The starting design is an antibody Fv modelled against a bacterial DUF6194 domain-containing protein.

Target: MAVFLRGVYESEESNLHGDSYFFYDPERKFPFATLLTSNAHDQASDLDRPGVFRLNIGVGSDTYHSMFGQQPPFPRDGGIVNTGHDFTALDQIMPHPVYAAMSWVCVLNPGEATLEAVKRLLAEAYELDVKKHAERKARGGS

Starting design: VH: QVQLQESGPGLVAPSQSLSITCTVSGFLLAIHDMNWVRQPPGKGLEWLGMILLLGLAYYNSALKSRLSISKDNSKSQVFLKMNSLHTDDTARYYCARTDGTAMAYWGQGTTLTVSS VL: DIVLTQSPASLSASVGETVTITCRASGNVKKYLAWYQQKQGKSPQLLVYYASKLADGVPSRFSGSGSGTQYSLKINSLQPEDFGSYYCQHLGNSSATFGGGTKLEIK

Predicted complex (target, then binder):
Amino acid sequence: MAVFLRGVYESEESNLHGDSYFFYDPERKFPFATLLTSNAHDQASDLDRPGVFRLNIGVGSDTYHSMFGQQPPFPRDGGIVNTGHDFTALDQIMPHPVYAAMSWVCVLNPGEATLEAVKRLLAEAYELDVKKHAERKARGGS
Amino acid sequence: QVQLQESGPGLVAPSQSLSITCTVSGFLLAIHDMNWVRQPPGKGLEWLGMILLLGLAYYNSALKSRLSISKDNSKSQVFLKMNSLHTDDTARYYCARTDGTAMAYWGQGTTLTVSS
Amino acid sequence: DIVLTQSPASLSASVGETVTITCRASGNVKKYLAWYQQKQGKSPQLLVYYASKLADGVPSRFSGSGSGTQYSLKINSLQPEDFGSYYCQHLGNSSATFGGGTKLEIK
């Protein structure tokens, strides 16, 4: 939890209230995880239910593959990925309903079943963002 | 202060390509979806495409083969490229930020004239 | 793709009158429908989002309503500054579309 509070930005917009974005990068350019509390970004998980939130995590392609197999293509025409999951289910790690092609996963209201796995996925996503930041800094150096 | 400002070439010949840049300030580009919209002289608004916060782009189906939207969060810039320009592409081109289910912030727009 | 049919295309009304502009969607847009005002030579300005929620700073004489495929923008007690063009818009997850517009002229 302490590692994941670095670079947290909470939205100040009234129609985005309660959303959190997690960064390694102090300039907050590349989030490694997001926490969404409404249907403002997508409607796949029915986030307008009181007390329901979705934690989204950008994991590595090998980790995604070990959990779910081959990444699906991006959804066509603004739909959601066809992986057979109930994207409204709580405390279940699933592919991200939009960004699974980028190896993003999600979980609604993580609890006893998923919390330890979620901590490991968040730590991985953080380390990937650290690596990407270092790579961008090396290319942008002058 | 949320600001969006489009910049582009102004005048381009038919069959050439368009490149327009939207430079933003006062917000984190990394956490917002962005849109491109155009308006031909005396006509209505036409949505061109969007780029979601993680970089996934979607396009108007009638124009998809000619459009490319990208961004650089480090530069706070969103890019529109359009190939194979026609005189019908003459319009004012806007970028706009999505806030939830609506485009709450718009740039002033930049005019493109496609003429021989 | 969703198609929005906006009516009327143009409308003349006097200051103090009440007008209603309609927007019909080709499919259920689940209240993900917005209204914009555009004055001559200016960028569009958001008036209403999620069918009925007023954007910050918009006068209460503007109101939106509707559900499913049928939506309306109502302007009570028209003021001189209300003339211009009005657009409905659906913003989905991967697409957006605008209605054809309504030009409101004040007599």
């Amino acid at each position: 939890m302490a590692v994941f509070l670095r670079g947290v930005y909470e939205s100040e917009e009234s129609n985005l209230h309660g959303d959190s974005y997690f960064f390694y990068d102090p300039e907050r350019k590349f989030p490694f995880a997001t926490l969404l509390t409404s249907n403002a970004h997508d409607q796949a998980s029915d986030l307008d239910r009181p007390g329901v939130f979705r934690l989204n995590i950008g994991v590595g392609s090998d980790t995604y593959h070990s959990m779910f197999g081959q990444q699906p293509p991006f959804p066509r025409d603004g739909g959601i990925v066809n992986t057979g999951h109930d994207f409204t289910a709580l405390d279940q790690i699933m592919p991200h309903p939009v960004y699974a092609a980028m190896s993003w996963v999600c979980v609604l209201n993580p609890g006893e079943a998923t919390l330890e796995a979620v901590k490991r996925l968040l730590a991985e996503a953080y380390e990937l963002d650290v690596k990407k930041h270092a790579e961008r800094k090396a290319r942008g150096g002058s | 202060q949320v600001q969006l400002q489009e910049s582009g070439p102004g005048l381009v010949a038919p069959s050439q390509s368009l490149s327009i840049t939207c430079t933003v300030s006062g917000f984190l580009l990394a956490i917002h979806d962005m849109n491109w919209v155009r308006q031909p002289p005396g006509k209505g608004l036409e949505w061109l495409g969007m780029i979601l916060l993680l970089g996934l782009a979607y396009y108007n189906s009638a124009l998809k083969s000619r459009l490319s939207i990208s961004k650089d969060n480090s530069k706070s810039q969103v890019f529109l490229k359009m190939n194979s320009l026609h005189t019908d592409d003459t319009a004012r081109y806007y970028c706009a930020r999505t806030d939830g289910t609506a485009m709450a912030y718009w740039g002033q727009g930049t005019t493109l004239t496609v003429s021989s | 793709d969703i198609v929005l049919t906006q009516s009327p295309a143009s409308l003349s009304a006097s200051v103090g009158e009440t007008v209603t502009i309609t927007c019909r969607a080709s499919g259920n847009v689940k209240k993900y429908l917005a209204w914009y005002q555009q004055k001559q030579g200016k960028s569009p300005q958001l008036l209403v989002y999620y069918a009925s929620k007023l954007a910050d700073g918009v006068p209460s004489r503007f109101s939106g309503s509707g559900s499913g495929t049928q939506y309306s923008l109502k302007i009570n007690s028209l003021q001189p500054e209300d003339f211009g063009s009005y657009y409905c818009q659906h913003l989905g997850n991967s697409s957006a579309t605008f209605g054809g517009g309504t030009k409101l002229e004040i007599k």

Numbering is sequential along each chain. CDR-H1 lies against target Tyr9, Tyr21, Arg28 and Lys29, while the leucines of CDR-H2 cover a hydrophobic patch that includes target Phe74, Tyr99, Met102 and Trp104. In CDR-H3, heavy-chain Arg97 forms a salt bridge with target Glu13. The light chain meets target loops at Asp42, Gln43, Asp77 and Gly78.

Every structure here, and every gain, loss or tie, is computed rather than measured. Each design is compared with the reference, meaning the best design so far.

## Design 1: heavy-chain Ile31Leu

Heavy-chain Ile31, in CDR-H1, rests against target Tyr9 and Tyr21. The Ile31Leu variant is predicted to bind the target far worse, so the starting design remains the reference. The variant cannot be placed reliably, which leaves its contacts unknown. Leucine matches isoleucine in size but branches farther from the backbone, suggesting that shape matters here.

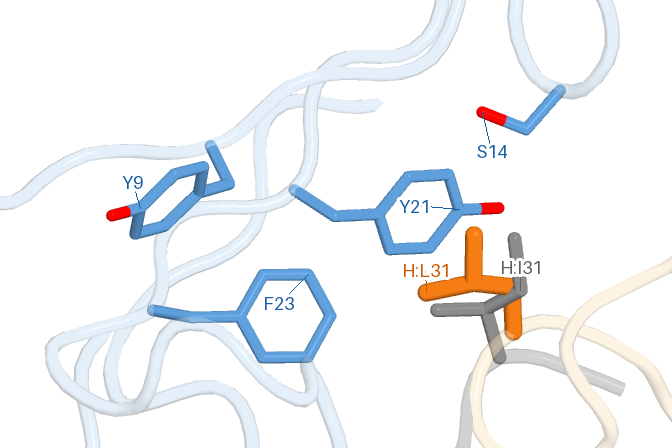
Heavy-chain Ile31Leu, with the old side chain in gray, the new one in orange, and target Tyr9, Ser14, Tyr21 and Phe23 in blue. Here and below, any dashes link polar atoms that lie close in one sampled model; the description keeps to bonds found in a majority of the models.

## Design 2: light-chain Asn93Tyr

Light-chain Asn93, in CDR-L3, touches target Asp42. In the model, Asn93Tyr appears to compromise binding severely, and it is dropped. No dependable binding arrangement emerges. A rigid aromatic ring may be too bulky to fit among these target loops.

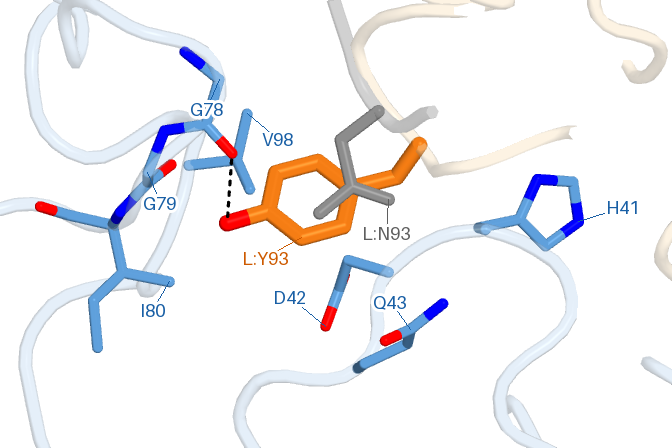
Light-chain Asn93Tyr near target Asp42, Gln43, Gly78, Gly79 and Ile80.

## Design 3: heavy-chain Gly100Asn

Heavy-chain Gly100, in CDR-H3, only grazes target Leu16 and Ala40. For the Gly100Asn variant, we'd expect stronger binding than the reference's, and it becomes the new reference. The asparagine lies against target His17 and hydrogen-bonds to it, while heavy-chain Thr101 gains contact with target Ala40. The benefit plausibly comes from an amide reaching a polar partner that glycine cannot.

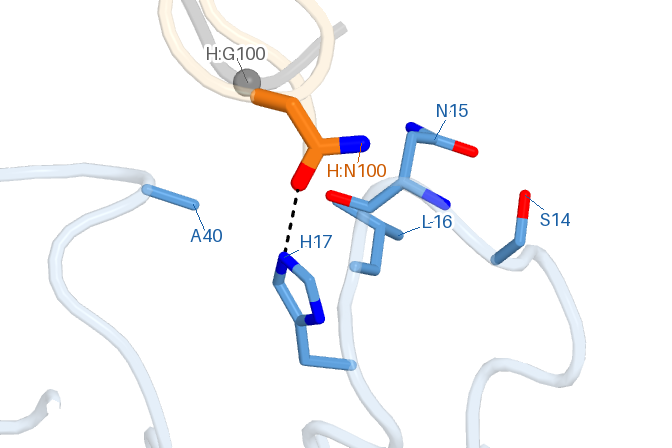
Heavy-chain Gly100Asn with target Leu16, His17 and Ala40.

## Design 4: heavy-chain Ile31Leu on the new reference

Ile31Leu returns in a design that carries heavy-chain Asn100, where the isoleucine touches target Tyr21 and Phe23. The variant is predicted to be strongly affinity-lowering, and isoleucine stays. Again the complex has no trustworthy placement. The same result in both backgrounds supports the idea that this aromatic surface suits isoleucine's particular branching.

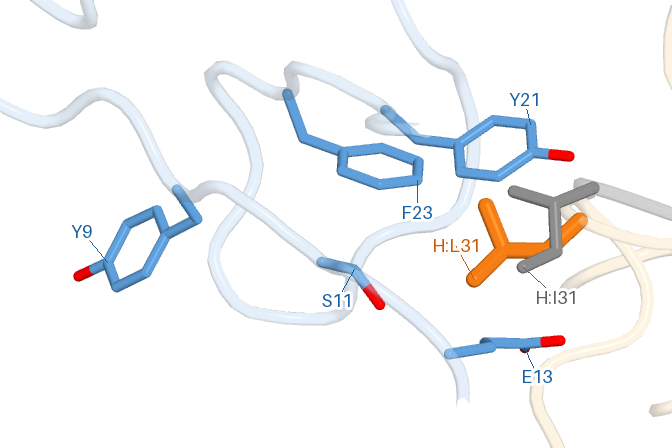
Heavy-chain Ile31Leu among target Tyr9, Glu13, Tyr21 and Phe23.

## Design 5: heavy-chain Leu54Phe

Heavy-chain Leu54, in CDR-H2, nestles among target Pro31, Tyr99, Met102 and Trp104. Computed binding after Leu54Phe is far worse than that of the reference, which stands. The ring's contacts cannot be assigned with confidence. Phenylalanine is also hydrophobic, so the likely problem is its fit in a pocket that closely matches leucine.

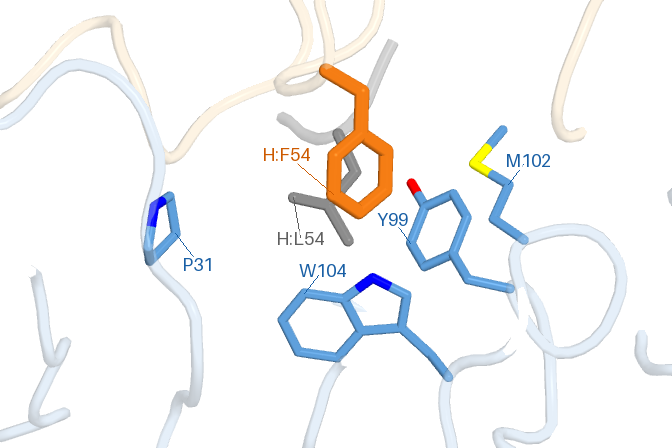
Heavy-chain Leu54Phe with target Pro31, Tyr99, Met102 and Trp104.

## Design 6: heavy-chain Thr101Tyr

Heavy-chain Thr101, in CDR-H3, sits against target Ala40. There is reason to expect that Thr101Tyr makes binding weaker, and it is not kept. The tyrosine hydrogen-bonds to target Gln43 and to the backbone of target Asn39, His41 and Asp42, and it presses against target Asn39, Ala40 and Gln43. However, light-chain Tyr32 loses its hydrogen bond to target Asn39. The new contacts may be worth less than the arrangement they disturb.

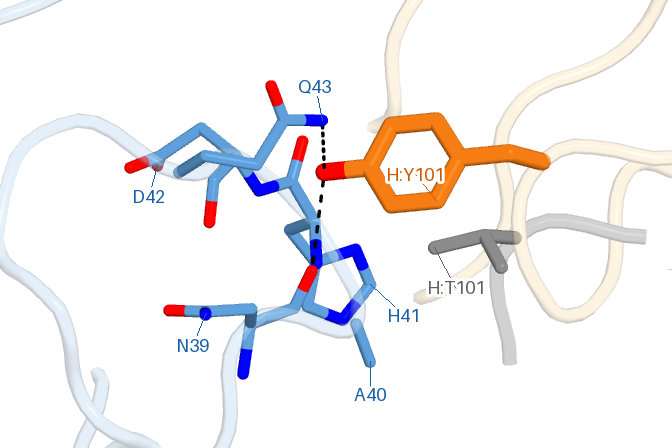
Heavy-chain Thr101Tyr beside the target stretch from Asn39 to Gln43.

## Design 7: light-chain Tyr32Leu

Light-chain Tyr32, in CDR-L1, hydrogen-bonds to target Asn39 and lies against both it and target Gln43. The Tyr32Leu variant is expected to bind much worse and is discarded. Its position on the target is uncertain. Leucine lacks both the hydroxyl and the flat ring, and this polar loop may need either or both.

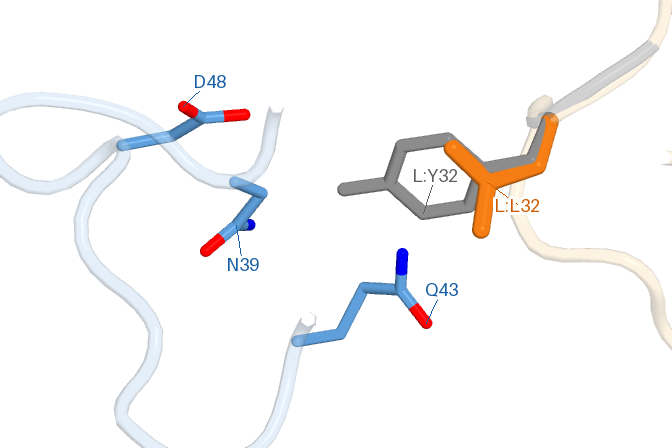
Light-chain Tyr32Leu, superimposed on the earlier design's pose, with target Asn39, Gln43 and Asp48.

## Design 8: heavy-chain Ala30Ser

Heavy-chain Ala30, in CDR-H1, contacts target Lys29. By the calculation, Ala30Ser appears to boost binding, and it joins heavy-chain Gly100Asn in the reference. Serine keeps the old contact and adds a hydrogen bond to the backbone of target Arg28. The hydroxyl probably helps by supplying that bond with very little extra bulk.

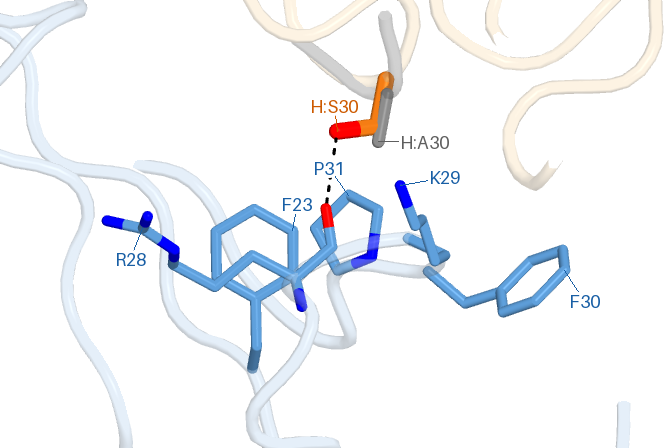
Heavy-chain Ala30Ser near target Arg28, Lys29, Phe30 and Pro31.

## Design 9: heavy-chain Ala102Gly

Heavy-chain Ala102, in CDR-H3, makes no lasting contact with the target. For the Ala102Gly variant, we'd expect binding on par with the reference's, so alanine is retained. Glycine does not engage the target either, which may explain the tie. Elsewhere, heavy-chain Leu53 meets target His41 and the backbone of light-chain Leu91 hydrogen-bonds to target Gln43, without evident benefit.

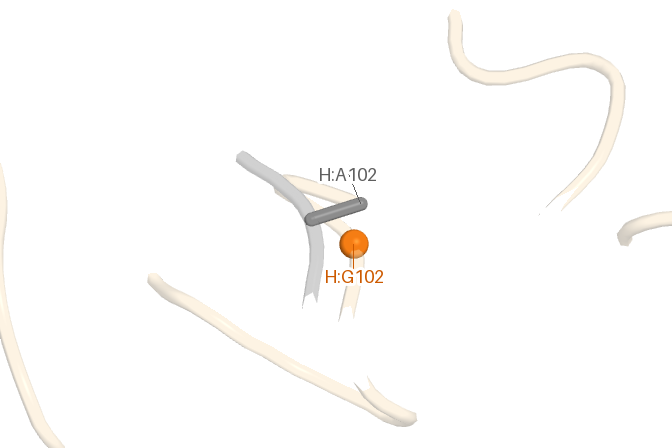
Heavy-chain Ala102Gly, with no target residue near enough to draw.

## Design 10: heavy-chain Tyr58Gln

Heavy-chain Tyr58, in CDR-H2, hydrogen-bonds to the backbone of target Pro75. Variant Tyr58Gln is modelled as affinity-preserving, and the reference is unchanged. Glutamine bonds to the backbone of target Gly78 instead, apparently an even trade along the same loop.

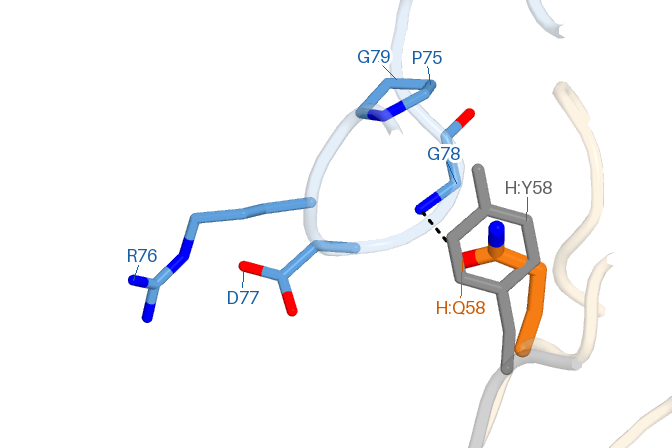
Heavy-chain Tyr58Gln along the target loop from Pro75 to Gly79.

## Design 11: heavy-chain Leu54Ile

This replacement exchanges heavy-chain Leu54, still touching target Pro31, Tyr99, Met102 and Trp104, for its isomer. Predicted binding after Leu54Ile falls far below that of the reference, and leucine stays. The model settles on no clear placement. Since both a larger ring and an equally sized isomer fare badly, the pocket seems to select for leucine's shape.

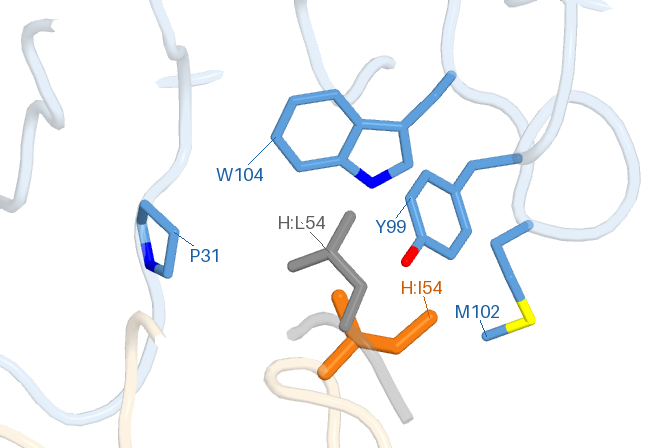
Heavy-chain Leu54Ile among target Pro31, Tyr99, Met102 and Trp104.

## Design 12: light-chain Gly92Tyr

Light-chain Gly92, in CDR-L3, has no consistent partner on the target. There is reason to expect that Gly92Tyr makes binding stronger, and it is carried into the reference. The tyrosine leans on target Gln43. Heavy-chain Leu56 also gains contact with target Val98 and Met102, and heavy-chain Tyr58 with target Gly78. The ring may fill unused space and help seat the whole Fv more closely.

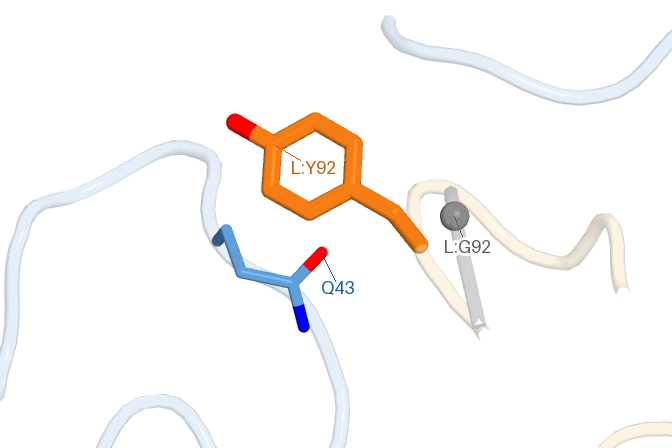
Light-chain Gly92Tyr beside target Gln43.

## Design 13: light-chain Tyr32Lys

In this reference, light-chain Tyr32 still hydrogen-bonds to target Asn39 and touches target Gln43. The Tyr32Lys variant is predicted to bind far worse and is set aside. Lysine merely brushes target Asn39 and Ala40. Light-chain Tyr92 gains a hydrogen bond to target Gln43, but heavy-chain Leu56 loses target Met102, and heavy-chain Tyr58 loses target Pro75 and Arg76. Neither leucine nor lysine substitutes for this tyrosine, suggesting that its ring and hydroxyl steady the wider interface.

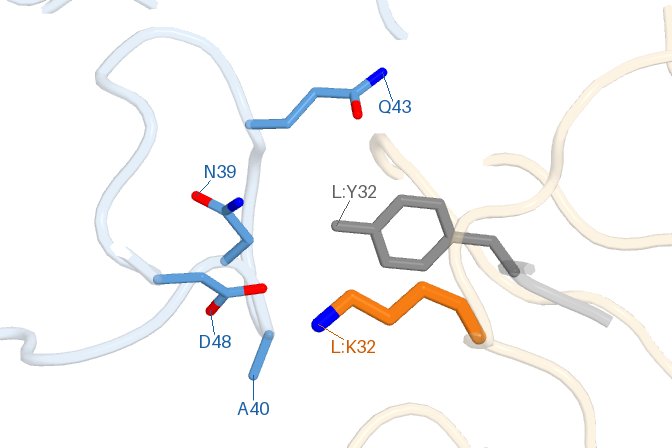
Light-chain Tyr32Lys with target Asn39, Ala40, Gln43 and Asp48.

## Design 14: light-chain Asn93Leu

Light-chain Asn93 now rests on target Gly79, and its backbone hydrogen-bonds to that residue's backbone and to target Gln43. In the model, Asn93Leu appears neutral for binding, and it is not adopted. Leucine preserves these interactions and also reaches target Ile80. Heavy-chain Ser74 gains contact with target Lys29, while heavy-chain Tyr58 loses target Arg76. Backbone bonding probably explains the tolerance, although the tyrosine tried in the starting background suggests a limit on bulk.

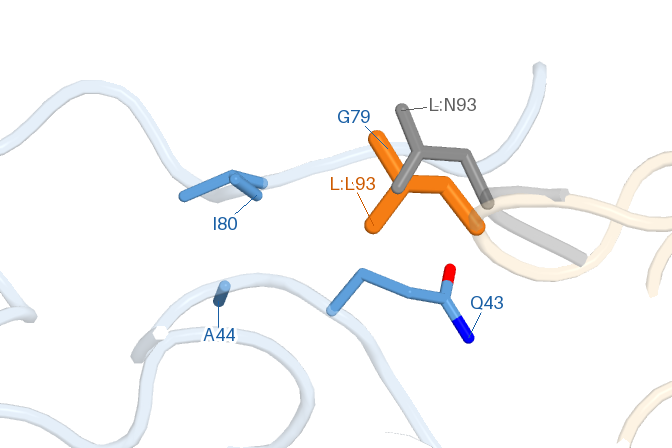
Light-chain Asn93Leu near target Gln43, Ala44, Gly79 and Ile80.

## Design 15: heavy-chain Leu28Gly

Heavy-chain Leu28, in CDR-H1, lies against target Arg28. For the Leu28Gly variant, we'd expect much weaker binding than the reference's, so leucine remains. Glycine makes only glancing contact with target Glu13. Heavy-chain Ser30 picks up target Phe23, but heavy-chain Leu56 loses target Val98. Removing the side chain likely costs useful nonpolar contact with the arginine and may loosen the antibody loop.

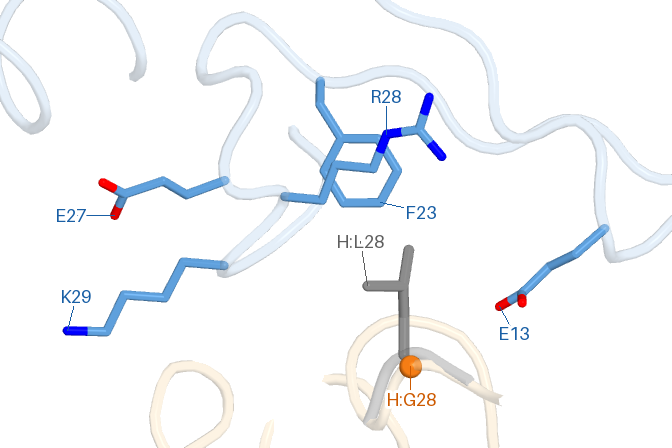
Heavy-chain Leu28Gly with target Glu13, Phe23, Arg28 and Lys29.

## What the target favors

The best design overall is heavy-chain Ala30Ser + heavy-chain Gly100Asn + light-chain Gly92Tyr. It is predicted to bind far better than the starting design, and its interface is modelled with confidence.

Final design: VH: QVQLQESGPGLVAPSQSLSITCTVSGFLLSIHDMNWVRQPPGKGLEWLGMILLLGLAYYNSALKSRLSISKDNSKSQVFLKMNSLHTDDTARYYCARTDNTAMAYWGQGTTLTVSS VL: DIVLTQSPASLSASVGETVTITCRASGNVKKYLAWYQQKQGKSPQLLVYYASKLADGVPSRFSGSGSGTQYSLKINSLQPEDFGSYYCQHLYNSSATFGGGTKLEIK

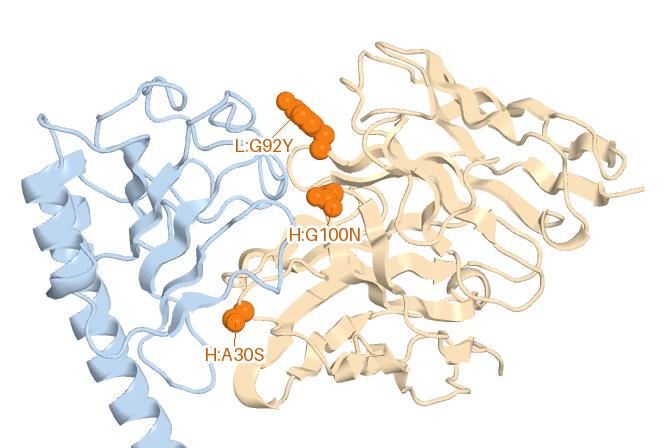
The whole final complex, with the target in pale blue, the binder in pale orange and the side chains that differ from the start as orange spheres.

The predictions favor precisely shaped aliphatic side chains on the heavy chain: Leu54 in the target pocket formed by Pro31, Tyr99, Met102 and Trp104, and Ile31 against target Tyr21 and Phe23. They also favor keeping heavy-chain Leu28 against target Arg28, and light-chain Tyr32 against target Asn39 and Gln43.

Around those anchors, the predicted gains come from building on very small residues. Serine at heavy-chain 30 reaches the target backbone, and tyrosine at light-chain 92 reaches target Gln43. Asparagine at heavy-chain 100 bonds to target His17 when introduced, though that bond is not among the final model's contacts. There is some latitude for glutamine at heavy-chain 58, glycine at heavy-chain 102 and leucine at light-chain 93.

The predictions argue against reshaping or removing the anchors, even by swapping isomers, and against tyrosine at light-chain 93 or heavy-chain 101, where added bulk may disturb an existing fit.